The target is a surface-adhesin protein E-like domain-containing protein from Burkholderiaceae.

Target sequence: MMKTRLKLLITCLFTLSSSFAFGAWDELGSNEFITVLIDKSSIKKSGDKVQVLSMLDLKKPGVEPKTKSPVNSIIGLNEYHCGQVQYRPLEVKFMSGKRGTGKVVEDIKTPDSSFEAIASGDWPAGVYNLACRPN

Starting nanobody, numbered sequentially along the chain: QVQLVESGGALVQPGGSLRLSCAASGFTVSRSDMSWYRQAPGKEREWVAAIAGRFGVTSYEDSVKGRFTISRDDARNTVYLQMNSLKPEDTAVYYCARLAVSKGGGKDYWGQGTQVTVSS

In silico complex, binder last:
Amino acid sequence: MMKTRLKLLITCLFTLSSSFAFGAWDELGSNEFITVLIDKSSIKKSGDKVQVLSMLDLKKPGVEPKTKSPVNSIIGLNEYHCGQVQYRPLEVKFMSGKRGTGKVVEDIKTPDSSFEAIASGDWPAGVYNLACRPN
Amino acid sequence: QVQLVESGGALVQPGGSLRLSCAASGFTVSRSDMSWYRQAPGKEREWVAAIAGRFGVTSYEDSVKGRFTISRDDARNTVYLQMNSLKPEDTAVYYCARLAVSKGGGKDYWGQGTQVTVSS
């Protein structure tokens, strides 16, 4: 068996998988305003903290208040403090299309943001429960 | 305990303006996804507008876009709905809400509602 060619095929499959975003996002819940999705493959644990990509997919077109630009989905890299039940944004991309498609309307990086408590029923709660669960 | 208390509903003439307030306690509005709903006589309750927590992204039902503005005051823990160019079709009880996003997590929280009547 050609182990070197198998490694190349696995690398190409990973590259092709990341080029096609469908199936990368699992729905966690919704209300009349948003659907919350998670990218389970993005979960990165470090001690009592975890980083994970999530998406808020807007059911009606939204407006970014500073630029007045149309926004239909919001992709966030967030860090969760699992023991304290808190989260903070590290990076937020506002997307012009649904489900993370279209143009990046705004890309905000906040590496020094403060942790906030996660309230039951709010959009980070479902992400927290999945990303912070023991494996 | 979570509470939402609406105020500011009134009788106004067509073309008039009103500002509704939603005072919140038991949680922080600046970190929450907050919505306004309305229910007209004989109709189902419908979503009107929302503001996303930290991001401040706003979204509106098509019939109110350009006339209504949702905003918040973090210091007062209050959400507002500025309603301009009011029409008779805007007559309804208006509700402030913080709705859960998952079926099995958390509770939905509603205010008691405030009556808006647009009539000549």

All structures and binding outcomes described here are computed, and none has been measured.

## Candidate 1: R31→S

The mutation R31→S, in the binder's CDR1, leaves predicted binding about the same. Arginine lies against target E116 and forms a salt bridge with it, whereas serine offers a hydrogen bond. Binder F55 also gains contact with target P89 and T110, which may offset the lost charge pair. The starting design remains the incumbent.

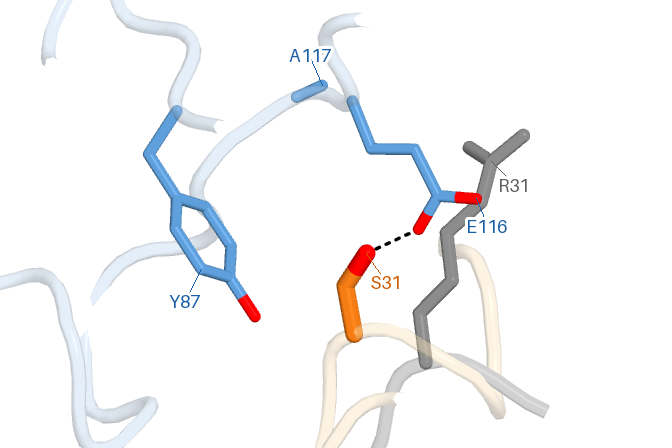
R31→S beside target Y87, E116 and A117, with the old side chain gray, the new one orange and target residues blue. These views use one predicted model apiece and draw its polar contacts as dashes; the description keeps to bonds found in a majority of the models.

## Candidate 2: F55→M

With F55→M in CDR2, the modelled interaction is essentially unchanged. Phenylalanine rests against the target's strand residues V92 and F94, and methionine keeps both while reaching I74. This hydrophobic patch seems to accept a flexible nonpolar chain as readily as a ring. The incumbent keeps F55.

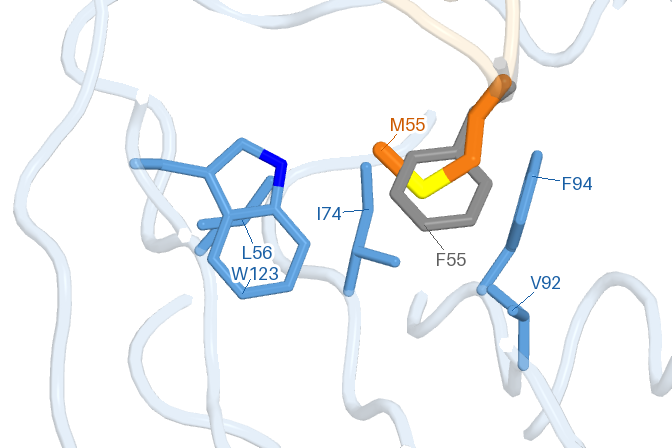
F55→M among target L56, I74, V92, F94 and W123.

## Candidate 3: R31→H

R31→H makes neither a better nor a poorer predicted binder. Histidine stays against target E116, with a hydrogen bond replacing the salt bridge. As with serine, a polar contact appears to be an adequate substitute for arginine's charge pair. The mutation is not carried forward.

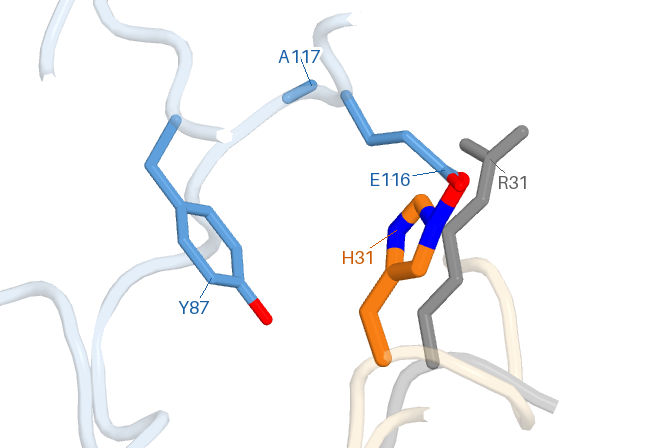
R31→H near target Y87, E116 and A117.

## Candidate 4: R31→K

R31→K is predicted to improve binding. Lysine still lies against target E116, though without a salt bridge in this model. Elsewhere, binder W47 meets target E32, binder F55 meets target P89, and binder D62 forms a salt bridge with target K60. The backbone of binder L99 loses its hydrogen bond to target N31.

The local contact does not explain the gain, which may come from these wider adjustments. The K31 design becomes the incumbent.

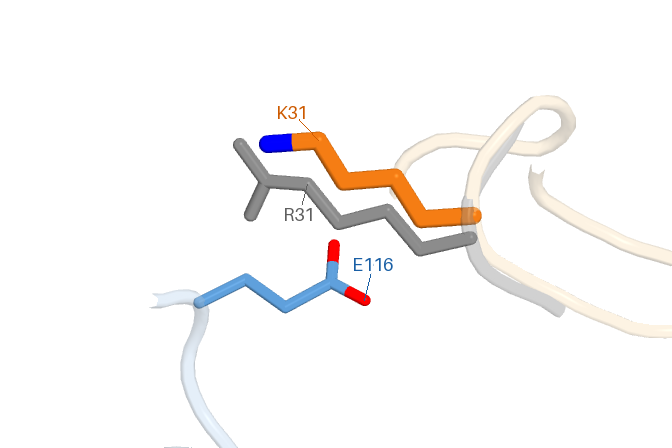
R31→K next to target E116.

## Candidate 5: A50→V

Predicted binding is weaker with A50→V in CDR2. Both side chains touch target F33, but the ring's other partners change: it leaves binder D33 and A52 for S35 and W47. Binder W47 also loses target E32, although binder L99 regains its bond to target N31. The branched valine probably crowds a space where alanine lets the ring settle, and A50 stays.

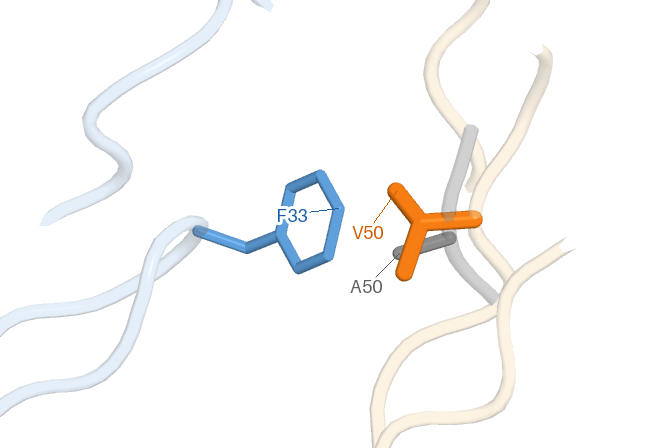
A50→V alongside target F33.

## Candidate 6: R54→I

R54→I, also in CDR2, gives a poorer predicted binder. Arginine stretches along target P89 and E116, forming a salt bridge with E116 and a hydrogen bond to the target backbone at S114. Isoleucine only grazes E116, and binder F55 loses its contact with P89. A short nonpolar side chain apparently cannot replace arginine's reach and polar bonds, so R54 is retained.

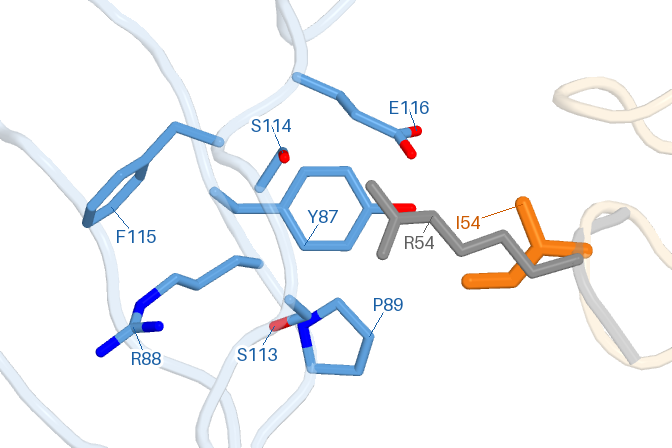
R54→I with nearby target residues, including P89, S114 and E116.

## Candidate 7: S59→Y

The modelled interaction gets weaker with S59→Y. This CDR2 serine sits lightly among target F33, L58, K60, P61 and G62, and tyrosine presses more firmly on L58 and G62. However, target F33 again trades binder D33 and A52 for S35 and W47, and W47 loses target E32. The resemblance to A50→V suggests that added bulk disturbs the seating of F33. The incumbent stands.

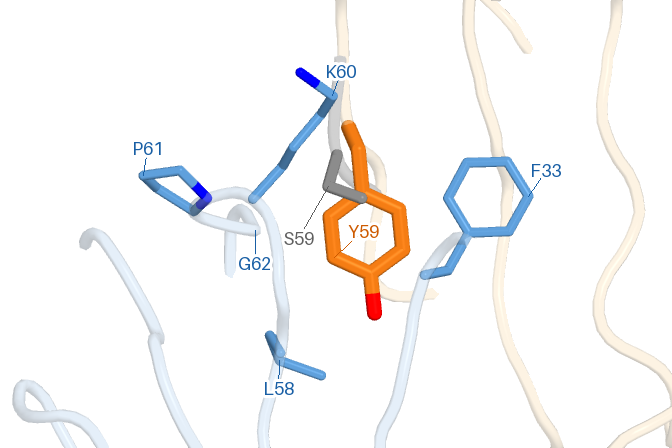
S59→Y among target F33, L58, K60, P61 and G62.

## Candidate 8: D33→E

D33→E in CDR1 is about as likely to bind as the incumbent, by the model. Glutamate preserves both the negative charge and the contact with target F33, while binder F55 slips away from target P89. The extra methylene seems tolerated but adds no new partner, and the binder keeps D33.

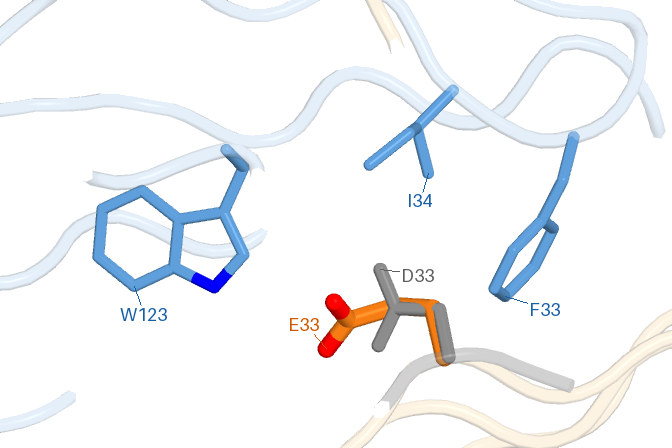
Binder D33→E beside target F33, I34 and W123.

## Candidate 9: L99→Y

L99→Y in CDR3 is predicted to impair binding severely. Leucine only brushes target N31, E32 and G121. Tyrosine lies firmly against target N31 and F33, and F33 loses its contact with binder D33. The larger ring may intrude on the fit of this target loop, a reminder that closer contact need not be favorable. L99 is kept.

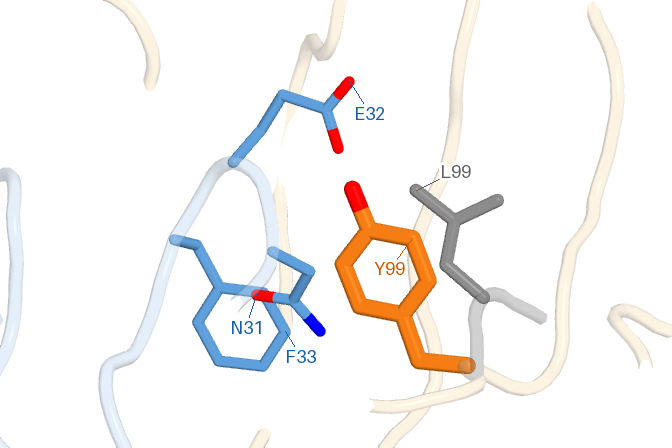
L99→Y next to target N31, E32 and F33.

## Candidate 10: S59→K

S59→K yields a much poorer predicted binder. Serine's light touches give way to close contact with target F33, P61 and G62. F33 leaves binder D33 and A52 for S35, Y37 and W47, and W47 loses target E32.

As with tyrosine, size is a likely cause. Placing a positive charge near target K60 may add to the cost. The incumbent retains S59.

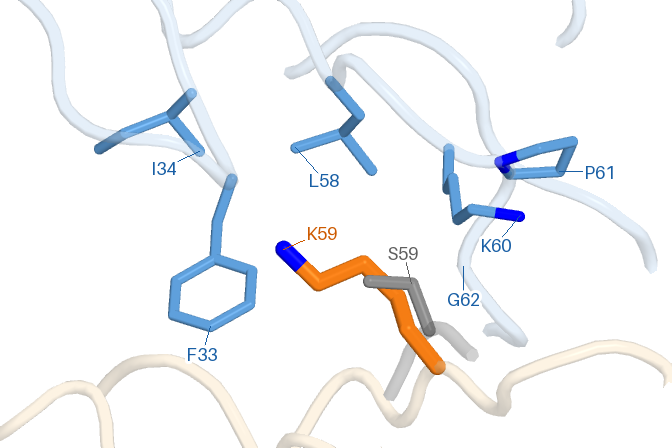
S59→K with surrounding target residues, including F33, K60, P61 and G62.

## Candidate 11: K103→V

With K103→V in CDR3, the nanobody is less likely to bind, by the model. Lysine skims target L28, while valine settles against L28, G29 and G126. Farther away, binder W47 loses target E32 and binder F55 loses target P89. The closer local fit may come at the expense of the rest of the interface, and the mutation is dropped.

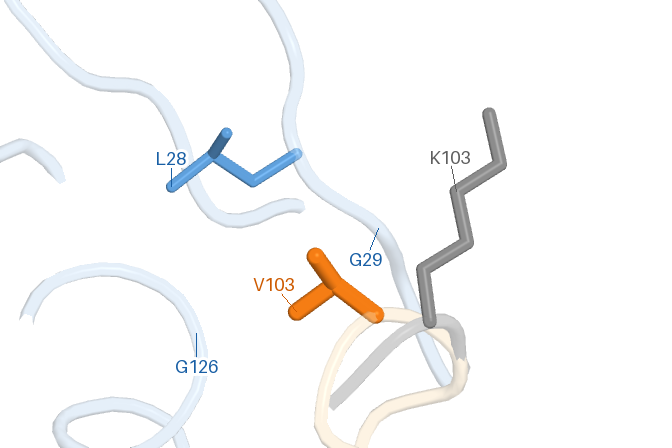
K103→V near target L28, G29 and G126.

## Candidate 12: G56→R

Predicted binding is stronger with G56→R in CDR2. Arginine, like glycine, makes only glancing contact with target P65, so its own contacts do not explain the result.

The differences lie in other loops. Binder S32 gains a hydrogen bond to target D122, while binder V101 takes over backbone hydrogen bonding to target S30 from binder S102 and gains contact with target I34. The benefit may therefore be indirect. The incumbent now carries R31→K + G56→R.

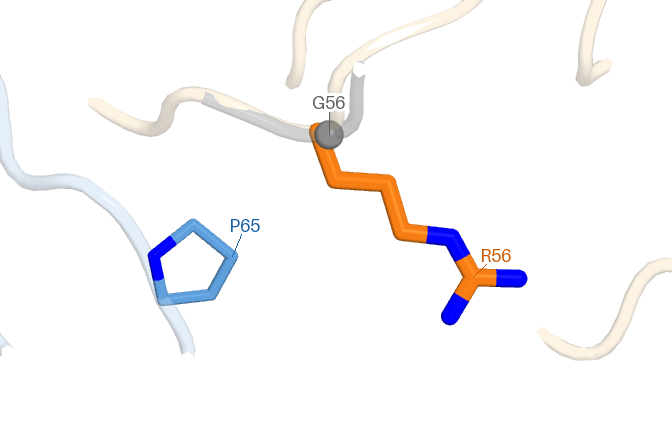
G56→R beside target P65.

## Candidate 13: K31→S

K31→S weakens the modelled interaction. In the incumbent, lysine now forms a salt bridge with target E116 as well as lying against it, and serine leaves just a hydrogen bond. Binder V101 loses its backbone bond to target S30 and its contact with I34, although binder R54 and S102 gain hydrogen bonds to the target backbone.

This agrees with the earlier results at this position, where serine matches arginine and lysine surpasses it. K31 stays.

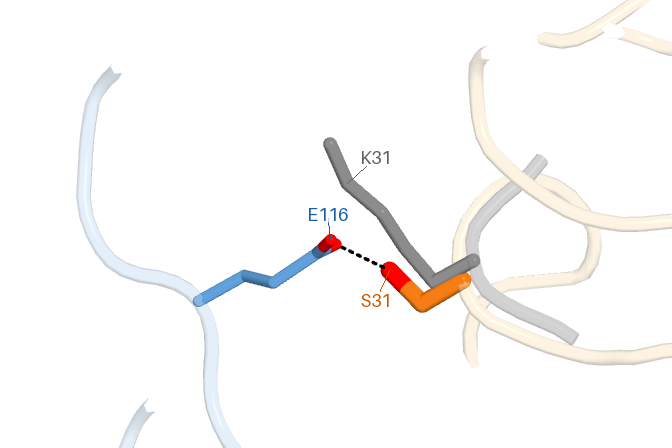
K31→S alongside target E116.

## Candidate 14: T58→V

T58→V in CDR2 has little effect on predicted binding. This residue bonds to target V63 backbone to backbone, which the similarly shaped valine also does, so threonine's hydroxyl appears dispensable. Binder R54 exchanges contact with target P89 for a hydrogen bond to Y87, and binder F55 exchanges target I108 for I74. The incumbent is unchanged.

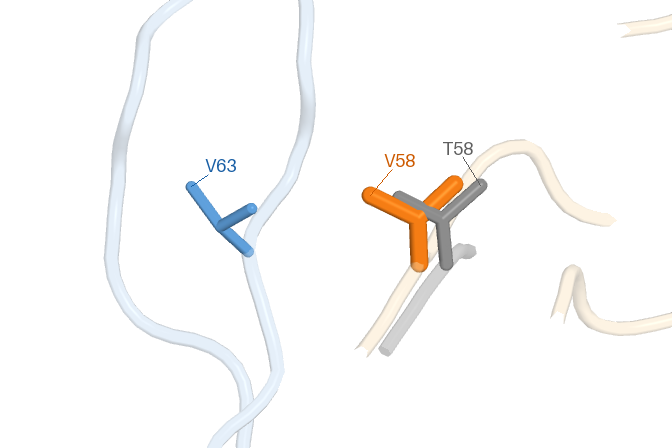
T58→V next to target V63.

## Candidate 15: K103→R

K103→R gives a comparable predicted binder. Lysine has no consistent target partner in the incumbent, and arginine keeps the charge while only brushing target L28 and G29. Backbone bonding to target S30 passes from binder V101 to S102, and V101 loses target I34. Since that shift carries no evident cost here, it is unlikely to account alone for other outcomes. K103 is retained.

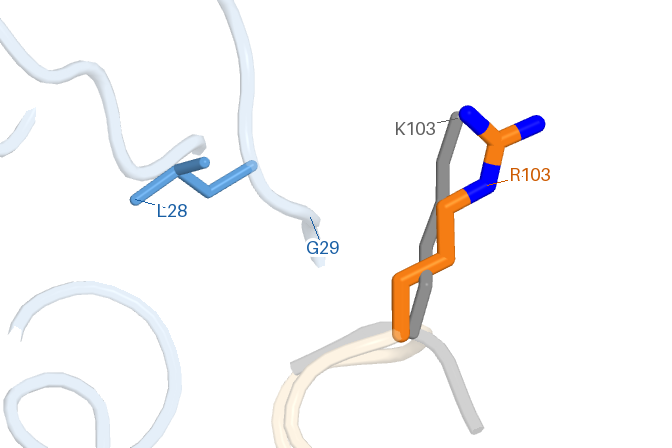
K103→R near target L28 and G29.

## Candidate 16: A100→T

The modelled interaction gets much weaker with A100→T in CDR3. Threonine keeps alanine's contact with target G121 and adds a hydrogen bond from its backbone to target N31. Neighboring V101, however, loses its backbone bond to target S30 and its contact with I34. Binder S59 shifts from target K60 toward F33, gaining hydrogen bonds to the K60 and P61 backbone.

These exchanges do not explain so large a drop, though a branched side chain may strain the loop where it meets G121. The mutation is discarded.

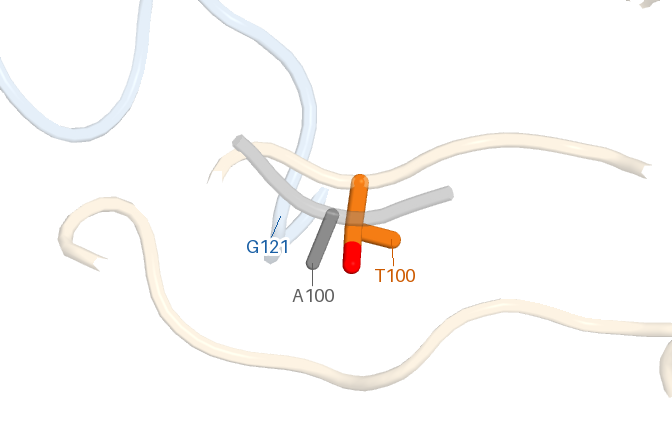
A100→T beside target G121.

## What the predictions favor

The best design overall carries R31→K + G56→R and is a far better predicted binder than the starting nanobody, with a confidently modelled interface.

Final sequence: QVQLVESGGALVQPGGSLRLSCAASGFTVSKSDMSWYRQAPGKEREWVAAIAGRFRVTSYEDSVKGRFTISRDDARNTVYLQMNSLKPEDTAVYYCARLAVSKGGGKDYWGQGTQVTVSS

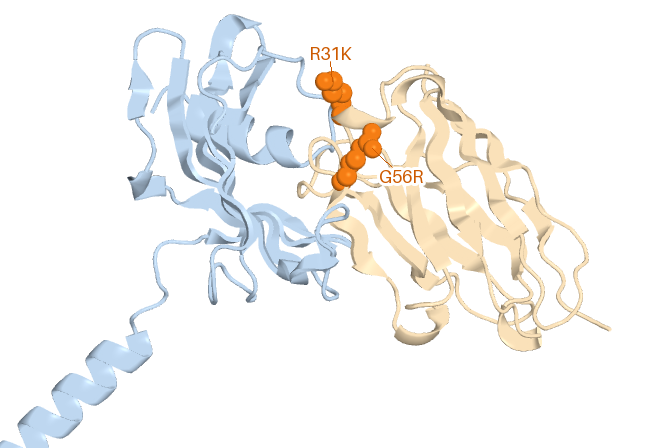
The whole final complex, with the target pale blue, the binder pale orange and the side chains from R31→K + G56→R as orange spheres.

The predictions favor a binder that covers the target's hydrophobic patches with nonpolar side chains. Binder F55 and V57 together cover target I74, V92, F94 and I108, with methionine an acceptable alternative at 55. Binder V101 meets target I34, V36 and W123. Backbone hydrogen bonds from binder T58, V101 and G106 tie the loops to the target.

Around these patches, the models favor complementary polar groups. Binder K31 and R54 pair with target E116, and binder R98 and S32 engage target D122. In the framework, Y37 and W47 meet target E32, and D62 pairs with target K60. Lysine is the best residue tried at 31, and arginine is preferred to glycine at 56 despite having no firm partner.

Target F33 appears to need room, which binder D33 and the small A50, A52 and S59 provide. The predictions argue against added bulk at binder positions 50, 59, 99 and 100, and against replacing R54 or K103 with a branched nonpolar residue. Several of those mutations add local contacts yet weaken predicted binding, so each is best judged across the whole interface.